Engineer: An arginine juts from a helix of our target, a pyridoxamine 5'-phosphate oxidase N-terminal domain-containing protein from Candidatus Gottesmanbacteria, and meets two aromatic rings of a 91-residue minibinder.

The target sequence is MNTKNKNIIKDILQATPLLSMASITKDGKSWICTAFYAYDDKLKLYFLTPPTTQHSKNLEKNASVAISVFDTHQNPDDKKRGLQIFGACHKAAGNEIEKGLRIYGKRFVDFGKKILSPEDIEKSKMHSRFYVVVPQKIKIFDELVFGEEIWVTVVI

The starting binder is SEDEETADDPELLPKLVAQVKRLAAALYEKFKKQAAETEDEDEREEAKNDMEYVNLLMQIFQGSLAQAKSVAEAIKAAKKMRSVLLRFQAD

This is the structural model for those sequences.
């Protein structure tokens, strides 16, 4: 991936801290959820969700996901930007939990003040656990850079 | 050893605070060196983000000390932050 496209992706991720994630039910139907997320230097996305939710159960059977990240306060006449991210999502394990705590806690300071270690997660009454999205393909929509109604596709 | 640390030591809190500050300074300098030496832009950005996280941890630590209602509470906060920094160092 060229550095220019990676910087555009990071700018959009930094500006918009909510994602919408599509997952696949065991019956092959679509499902959707939303979450606050943080991202790392490899463009992996880290978010918190309870393992007991329907979308978490979907991921246990089929890790394939699609994600939209865009500013919902855009007007039709604005120069629009957004991402469609395709890849796989799994529950964080081992060092992924440590990485999630650091990048998520840095982005969302109220969380980062309270939850500093995996033990804090276990001692808290929170039901949410970290999940990691590993991107495989990203479609970039950035009208300031690419022009009106043009998508650029990046393979990871 | 951490097992030998007791609340009866009047110097325990100052010693723990000094340990936390030394660990944080060491981590900060490690990441600063990584950011300066790497030719990979992704690795440089990660190192800079890690430097920022060390700074955030120190802000959190100072807040915890300011809000502590007893020496015992402050000792607990310092031992906690020492543990967090040691895990980060091992990462």
């Amino acid at each position: 991936m060229n550095t220019k496209n990676k910087n555009i992706i990071k700018d959009i991720l930094q500006a918009t801290p909510l994602l919408s994630m599509a997952s696949i039910t065991k019956d092959g139907k679509s499902w959707i959820c939303t979450a606050f997320y943080a991202y790392d230097d490899k463009l992996k996305l880290y978010f918190l969700t309870p393992p007991t939710t329907q979308h978490s159960k979907n991921l246990e059977k089929n890790a394939s996901v699609a994600i939209s990240v865009f500013d919902t306060h855009q007007n039709p006449d604005d120069k629009k930007r957004g991402l469609q991210i395709f890849g796989a999502c799994h529950k964080a394990a081992g060092n992924e939990i440590e990485k999630g705590l650091r990048i998520y806690g840095k982005r969302f300071v109220d969380f980062g003040k309270k939850i500093l270690s995996p033990e804090d997660i276990e001692k808290s009454k929170m039901h949410s656990r970290f999940y990691v999205v590993v991107p495989q393909k990203i479609k970039i929509f950035d009208e300031l850079v690419f022009g009106e109604e043009i998508w650029v596709t990046v393979v990871i | 050893s951490e097992d030998e640390e007791t609340a009866d030591d009047p110097e325990l809190l100052p010693k723990l605070v000094a340990q936390v500050k030394r660990l944080a300074a060491a981590l900060y300098e490690k990441f600063k060196k990584q950011a300066a030496e790497t030719e990979d832009e992704d690795e440089r950005e990660e190192a800079k983000n890690d430097m920022e996280y060390v700074n955030l941890l120190m802000q959190i630590f100072q807040g915890s000390l300011a809000q502590a209602k007893s020496v015992a509470e402050a000792i607990k906060a310092a031992k906690k932050m020492r543990s967090v920094l040691l895990r980060f160092q091992a990462d």

Analyst: That is target R102, and the rings are binder Y53 on helix 2 and F88 on helix 3. Around it, the target offers lysines, acidic residues and the hydrophobic V109 and L116. Every structure and binding effect here is computed, not measured.

Engineer: Call the best design so far the parent sequence. Is a candidate with the helix 2 replacements N49Y and E52Y a worse binder than its parent?

Analyst: Yes, it is predicted to bind far worse. Binder N49 only grazes target K106, while E52 lies against that lysine and forms a salt bridge. With both tyrosines, no reliable bound arrangement emerges. Lost charge or added bulk could be responsible.

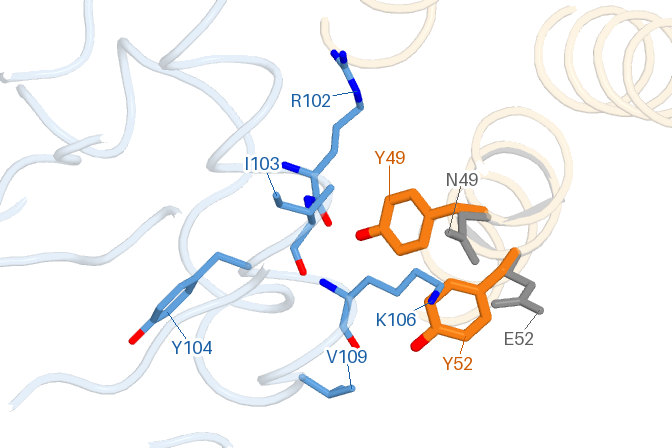
N49Y and E52Y are overlaid on the parent's pose near target R102, K106 and V109, with old side chains gray, new ones orange and target residues blue. These views use one predicted model apiece and draw its polar contacts as dashes; the description keeps to bonds found in a majority of the models.

Engineer: Does the candidate with E46N and V84I hold the target more tightly?

Analyst: Seemingly not; its predicted grip loosens greatly. On helix 2, N46 still touches target D41 and removes a like-charge pairing there, but gives up the salt bridge to target K99. On helix 3, I84 meets target L116 as valine does. Binder L56 also loses target V109.

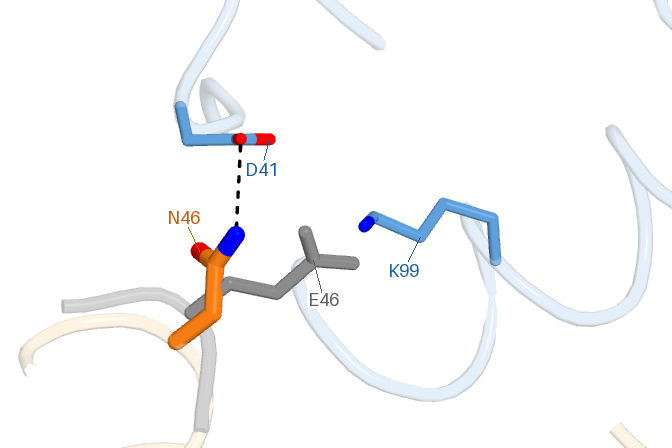
E46N is shown with target D41 and K99.

Engineer: Where does a candidate with R87W and F88W on helix 3 land relative to the parent sequence?

Analyst: Far below it in predicted binding. Binder R87 forms salt bridges with target E98 and E119 and rests on P118, while binder F88 leans on target R102. The double tryptophan cannot be placed with confidence, perhaps because it removes the charge suited to that acidic patch and enlarges both side chains.

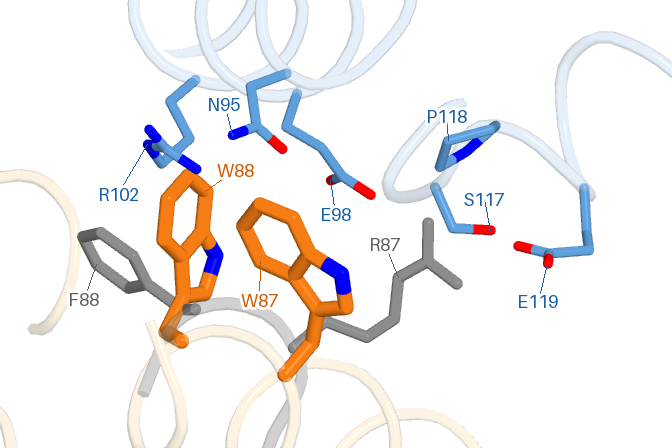
R87W and F88W are overlaid on the parent's pose near target E98, R102, P118 and E119.

Engineer: Is the binder worse after V84I alone?

Analyst: Yes, it is expected to bind worse. Either side chain touches target L116, but binder L56 again loses target V109, so the extra methyl group may disturb the fit. The drop is smaller than with E46N included, suggesting that E46N has its own cost.

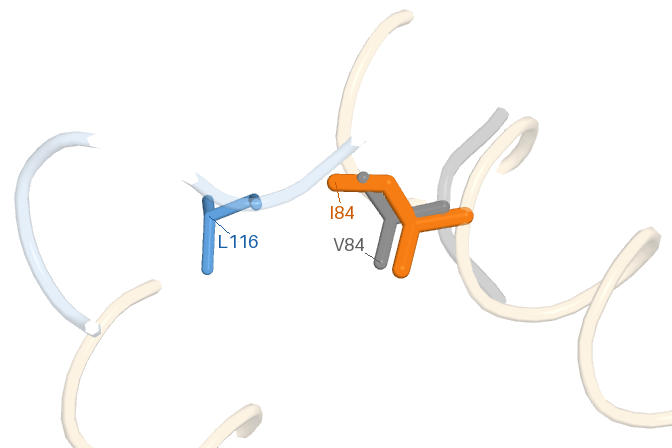
V84I is shown beside target L116.

Engineer: Does V71T tighten the hold?

Analyst: Seemingly not; the modelled grip stays similar. Neither valine nor the similarly shaped, more polar threonine makes lasting target contact from this helix 3 position. The starting design remains the parent sequence.

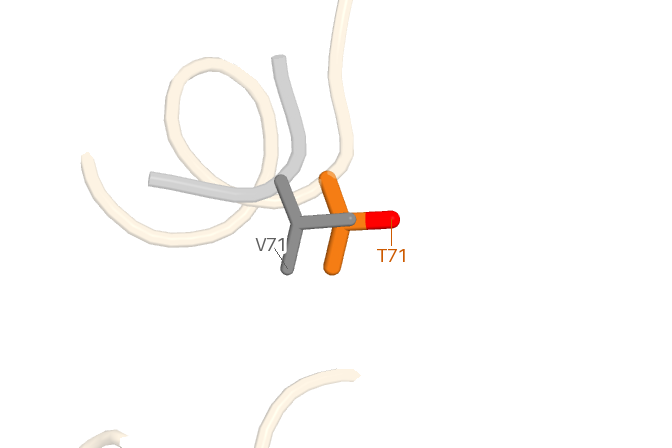
V71T is shown with no target residue near enough to draw.

Engineer: Where do L56N and F88L together land?

Analyst: Far below the parent sequence, by prediction. Binder L56 on helix 2 sits against target K106 and V109, and binder F88 against target R102. The candidate has no dependable docked position. Making one contact polar and removing the other's flat ring may spoil the packing, though their effects cannot be separated.

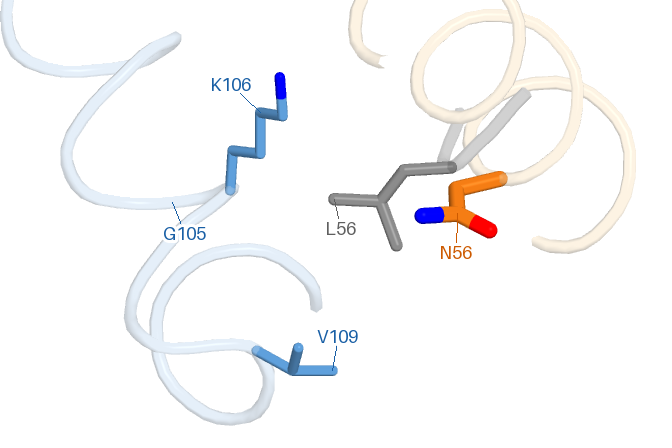
L56N is shown with target G105, K106 and V109.

Engineer: Is the candidate with E52Q and K80R a worse binder?

Analyst: Yes, its computed binding is far worse. Q52 trades packing and a salt bridge with target K106 for a hydrogen bond. On helix 3, R80 keeps the salt bridge to target D120 but exchanges packing on target L116 for a hydrogen bond to the K114 backbone. Binder L56 loses target V109 too. The new hydrogen bonds apparently fail to cover those losses.

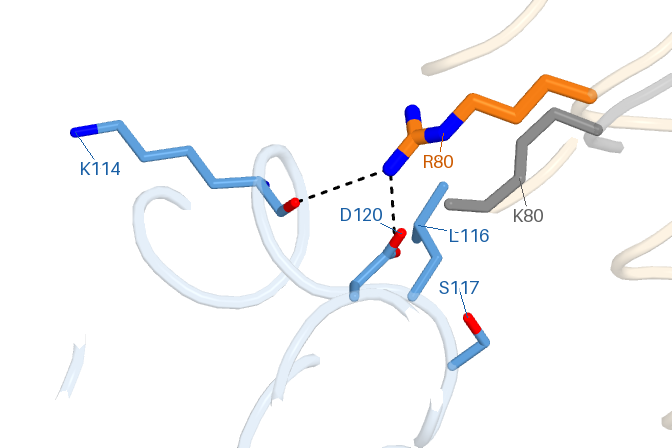
K80R is shown among target K114, L116, S117 and D120.

Engineer: Do E46Q and I60V, both on helix 2, give a firmer hold?

Analyst: Seemingly not; the predicted grip is much looser. Q46 loses the salt bridge to target K99 and only brushes that residue and D41. The shorter V60 still meets target K113. Binder N49 settles against target K106, while binder L56 loses both K106 and V109. Both amides tried at position 46 forfeit the salt bridge, a plausible shared cost.

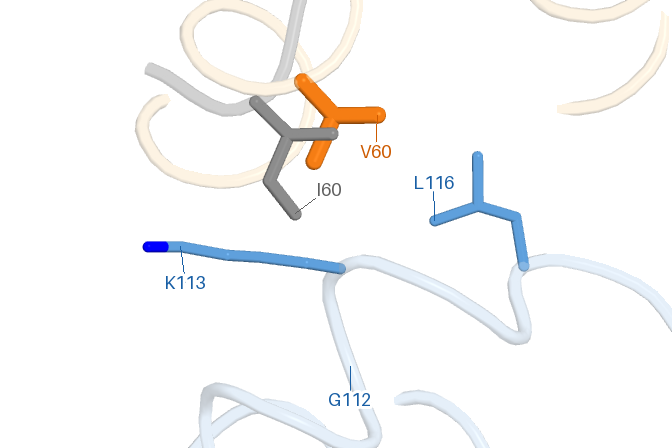
I60V is shown near target G112, K113 and L116.

Engineer: Where does the candidate with D42T and D91Q land?

Analyst: On par with the parent sequence in the predictions, and it is not kept. On helix 2, T42 turns a salt bridge with target K6 into a hydrogen bond and touches target D41. At the binder's tail, Q91 trades a salt bridge with target R102 for hydrogen bonds to R102 and E98, plus packing on E98. Target D41 gains a hydrogen bond from binder N49 but also a like-charged neighbour in E45, and binder L56 loses target V109. Gains and losses may cancel.

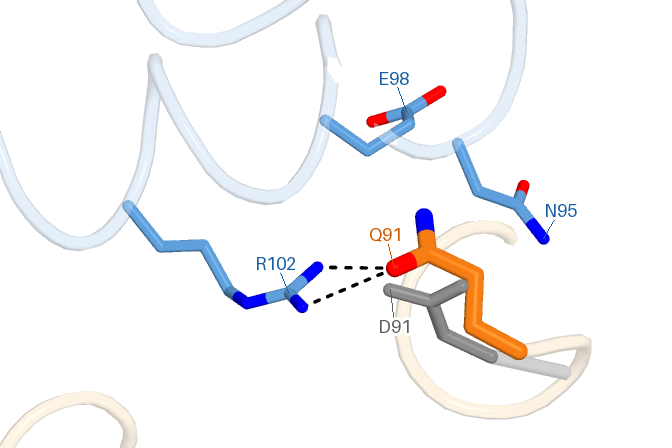
D91Q is shown with target N95, E98 and R102.

Engineer: Is the binder worse when D91Q comes with N49S instead?

Analyst: No, it is predicted to bind better, and this becomes the parent sequence. S49 hydrogen-bonds to target K106, which asparagine hardly reaches, and Q91 again links target E98 and R102. Binder E46 sheds its packing and like-charge pairing with target D41, although binder E45 picks up such a pairing and L56 loses target V109. The new hydrogen bonds may explain the gain, but neither replacement is tested alone.

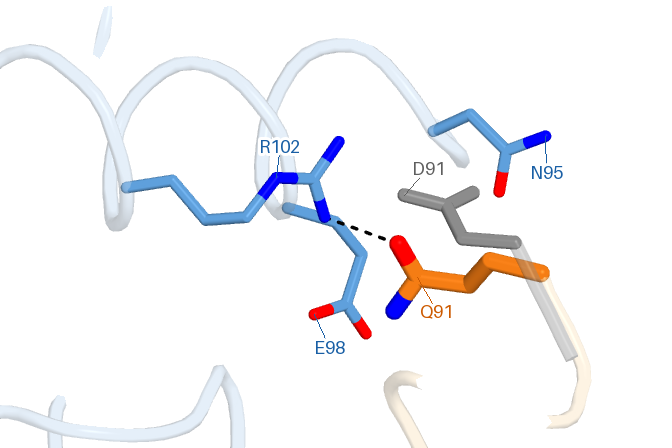
D91Q is shown beside target E98 and R102.

Engineer: Does E45Q on helix 2 make it hold more tightly?

Analyst: Seemingly not; the computed grip is similar, so E45 stays. Glutamine keeps the contact with target D41 and removes the like charge, which suggests that this particular repulsion costs little.

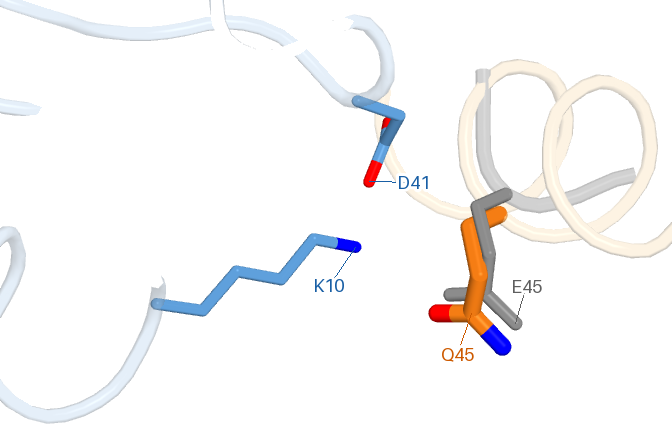
E45Q is shown with target K10 and D41.

Engineer: Where does Y53F land?

Analyst: Far below the parent sequence in modelled binding. The ring still rests on target R102. Elsewhere, binder K80 loses target L116, binder E46 loses a backbone hydrogen bond with target D41 and takes over the like-charge pairing from E45, and binder L56 regains target V109. The hydroxyl appears to matter, although the ring's own contacts do not explain why.

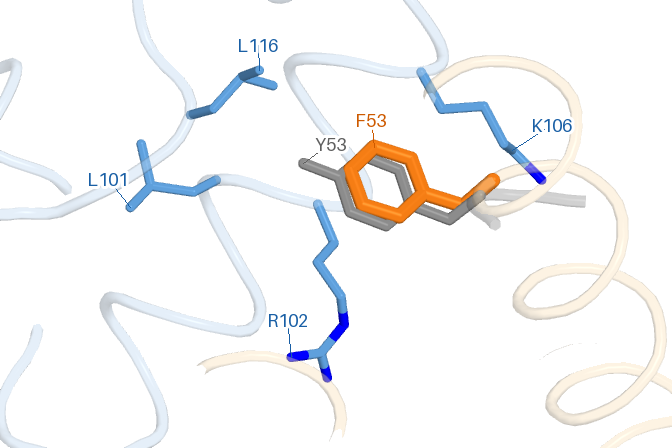
Y53F is shown among target L101, R102, K106 and L116.

Engineer: Is a candidate with D42A and Y53A a worse binder?

Analyst: Yes, far worse, by prediction. The alanines remove the side chains that pair with target K6 and cover target R102, and no convincing complex results. Given Y53F, losing the tyrosine is a likely cause, though D42A may contribute.

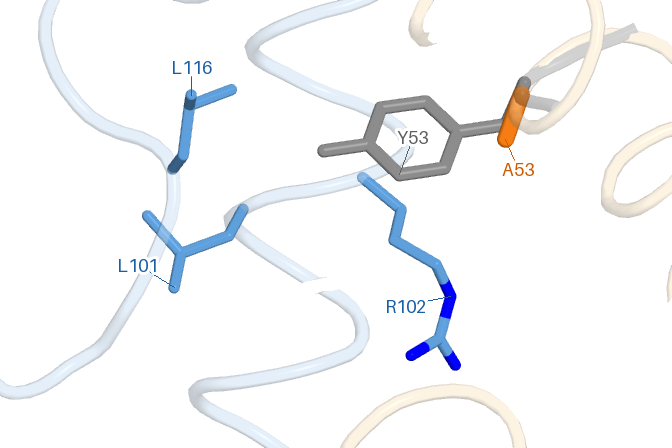
Y53A is overlaid on the parent's pose near target L101, R102 and L116.

Engineer: Do E46V and S49R strengthen the hold?

Analyst: Seemingly not; the expected grip weakens sharply. V46 touches target D41 but loses the backbone hydrogen bond there and the salt bridge to target K99. R49 gives up serine's hydrogen bond and merely skims target Y39, D40, D41 and K106. A salt bridge gained between binder E45 and target K10, and packing of binder E52 on target K106, apparently cannot compensate.

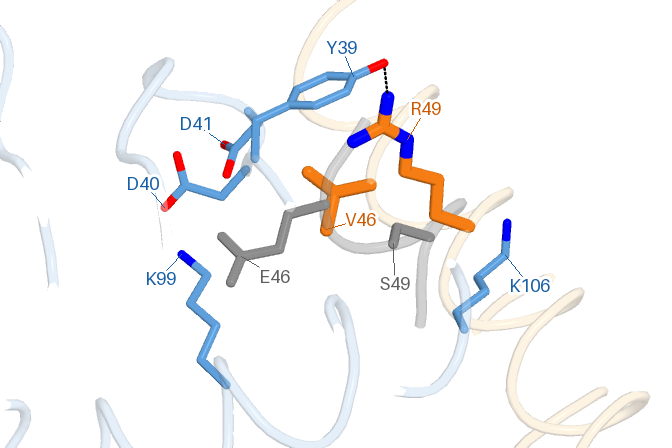
S49R and E46V are shown with target Y39, D40, D41, K99 and K106.

Engineer: Where does the D42S candidate land?

Analyst: Above the parent sequence in predicted binding, so it is carried forward. Serine exchanges the salt bridge with target K6 for a hydrogen bond to target D41, while binder E46 loses its backbone bond to D41. A small neutral donor may suit that acidic neighbour better than another acid does. The earlier threonine bonds to target K6 instead, so a hydroxyl alone does not ensure this contact.

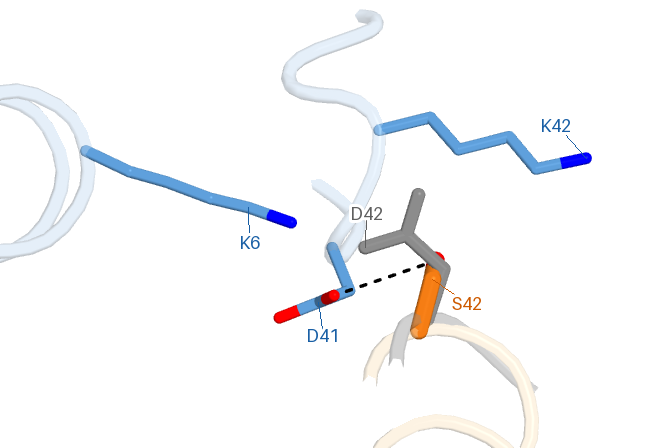
D42S is shown near target K6, D41 and K42.

Engineer: Is the binder worse after Q91Y?

Analyst: Yes, it is computed to bind worse. Tyrosine lies against target N95 and E98 but lacks glutamine's hydrogen bonds to target E98 and R102. Packing seems a poor substitute at this polar spot.

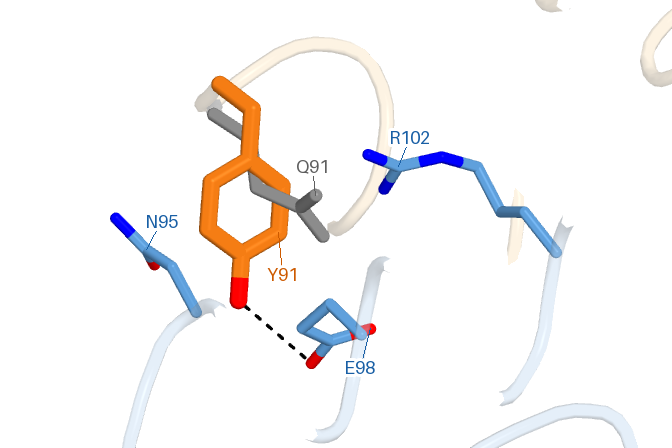
Q91Y is shown with target N95, E98 and R102.

Engineer: Does the candidate with S64R and L85H hold on more tightly?

Analyst: Seemingly yes; predicted binding improves, and it becomes the parent sequence. On helix 2, S64 has no steady target partner, whereas the longer arginine hydrogen-bonds to the backbone of target K113. Position 85 on helix 3 makes no lasting target contact either way. Target K106 gains a backbone hydrogen bond with binder S49 and packing from Y53, while binder K80 loses target L116. Arginine's reach is a plausible explanation, but H85 could act indirectly.

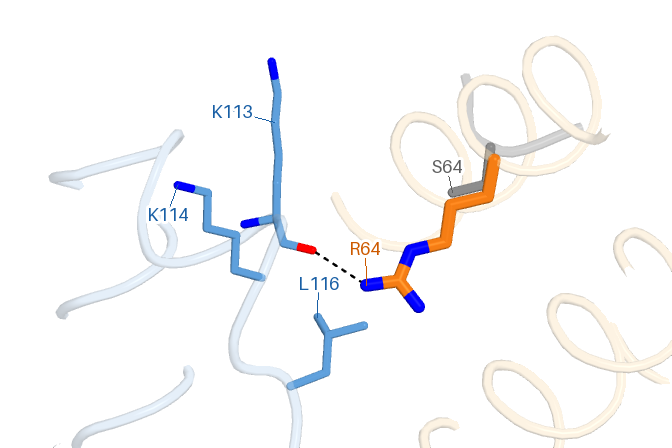
S64R is shown beside target K113, K114 and L116.

Engineer: Where do E45Q and Q91E land together?

Analyst: Below the parent sequence, by prediction. Position 45 touches target D41 as before. E91 forms a salt bridge with target R102, but replaces glutamine's hydrogen bond to target E98 with acid against acid. Since E45Q alone changes little in an earlier parent, that repulsion is the likelier cause.

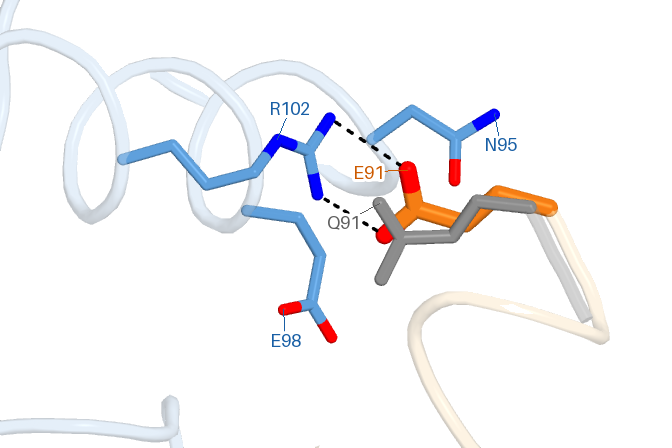
Q91E is shown with target N95, E98 and R102.

Engineer: Which design is best overall?

Analyst: The one carrying D42S, N49S, S64R, L85H and D91Q. It is predicted to bind far better than the start, with a confidently modelled interface.

Its sequence is SEDEETADDPELLPKLVAQVKRLAAALYEKFKKQAAETEDESEREEAKSDMEYVNLLMQIFQGRLAQAKSVAEAIKAAKKMRSVHLRFQAQ

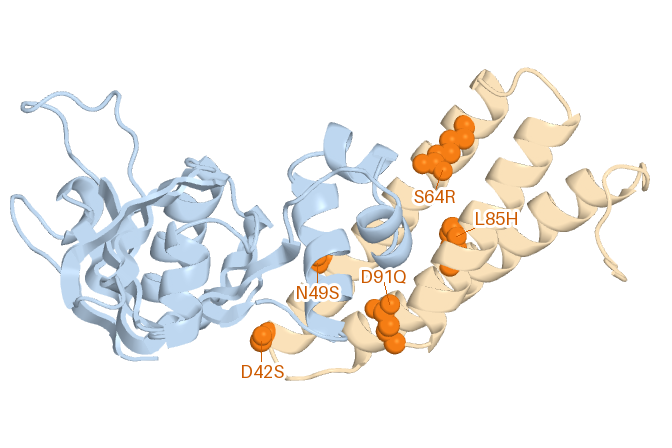
The whole final complex shows the target in pale blue, the binder in pale orange and the side chains that differ from the start as orange spheres.

Engineer: What does this target want from a binder?

Analyst: The predictions favor a packed centre: binder Y53 and F88 on target R102, binder L56 on target K106, and binder I60, M81 and V84 around target L116. Complementary charges surround it. Binder E46, D50 and E52 pair with target K99, R102 and K106 respectively, and binder K80 and R87 with target D120 and E98. Many of these positions change only in pairs, and D50 and M81 never change, so their individual worth is uncertain.

Where target charges mix, the predictions favor neutral hydrogen-bonding side chains: serine at 42 for target D41, and glutamine at 91, whose amide can donate to target E98 and accept from R102. Serine at 49 and arginine at 64 belong to favored pairs and add bonds to target K106 and the K113 backbone.

They disfavor losing the tyrosine at 53, even just its hydroxyl, enlarging V84 to isoleucine, and placing tyrosine or, probably, an acid at 91. Paired replacements also argue against bulky residues at 49 and against giving up the charges at 46, 52 and 87.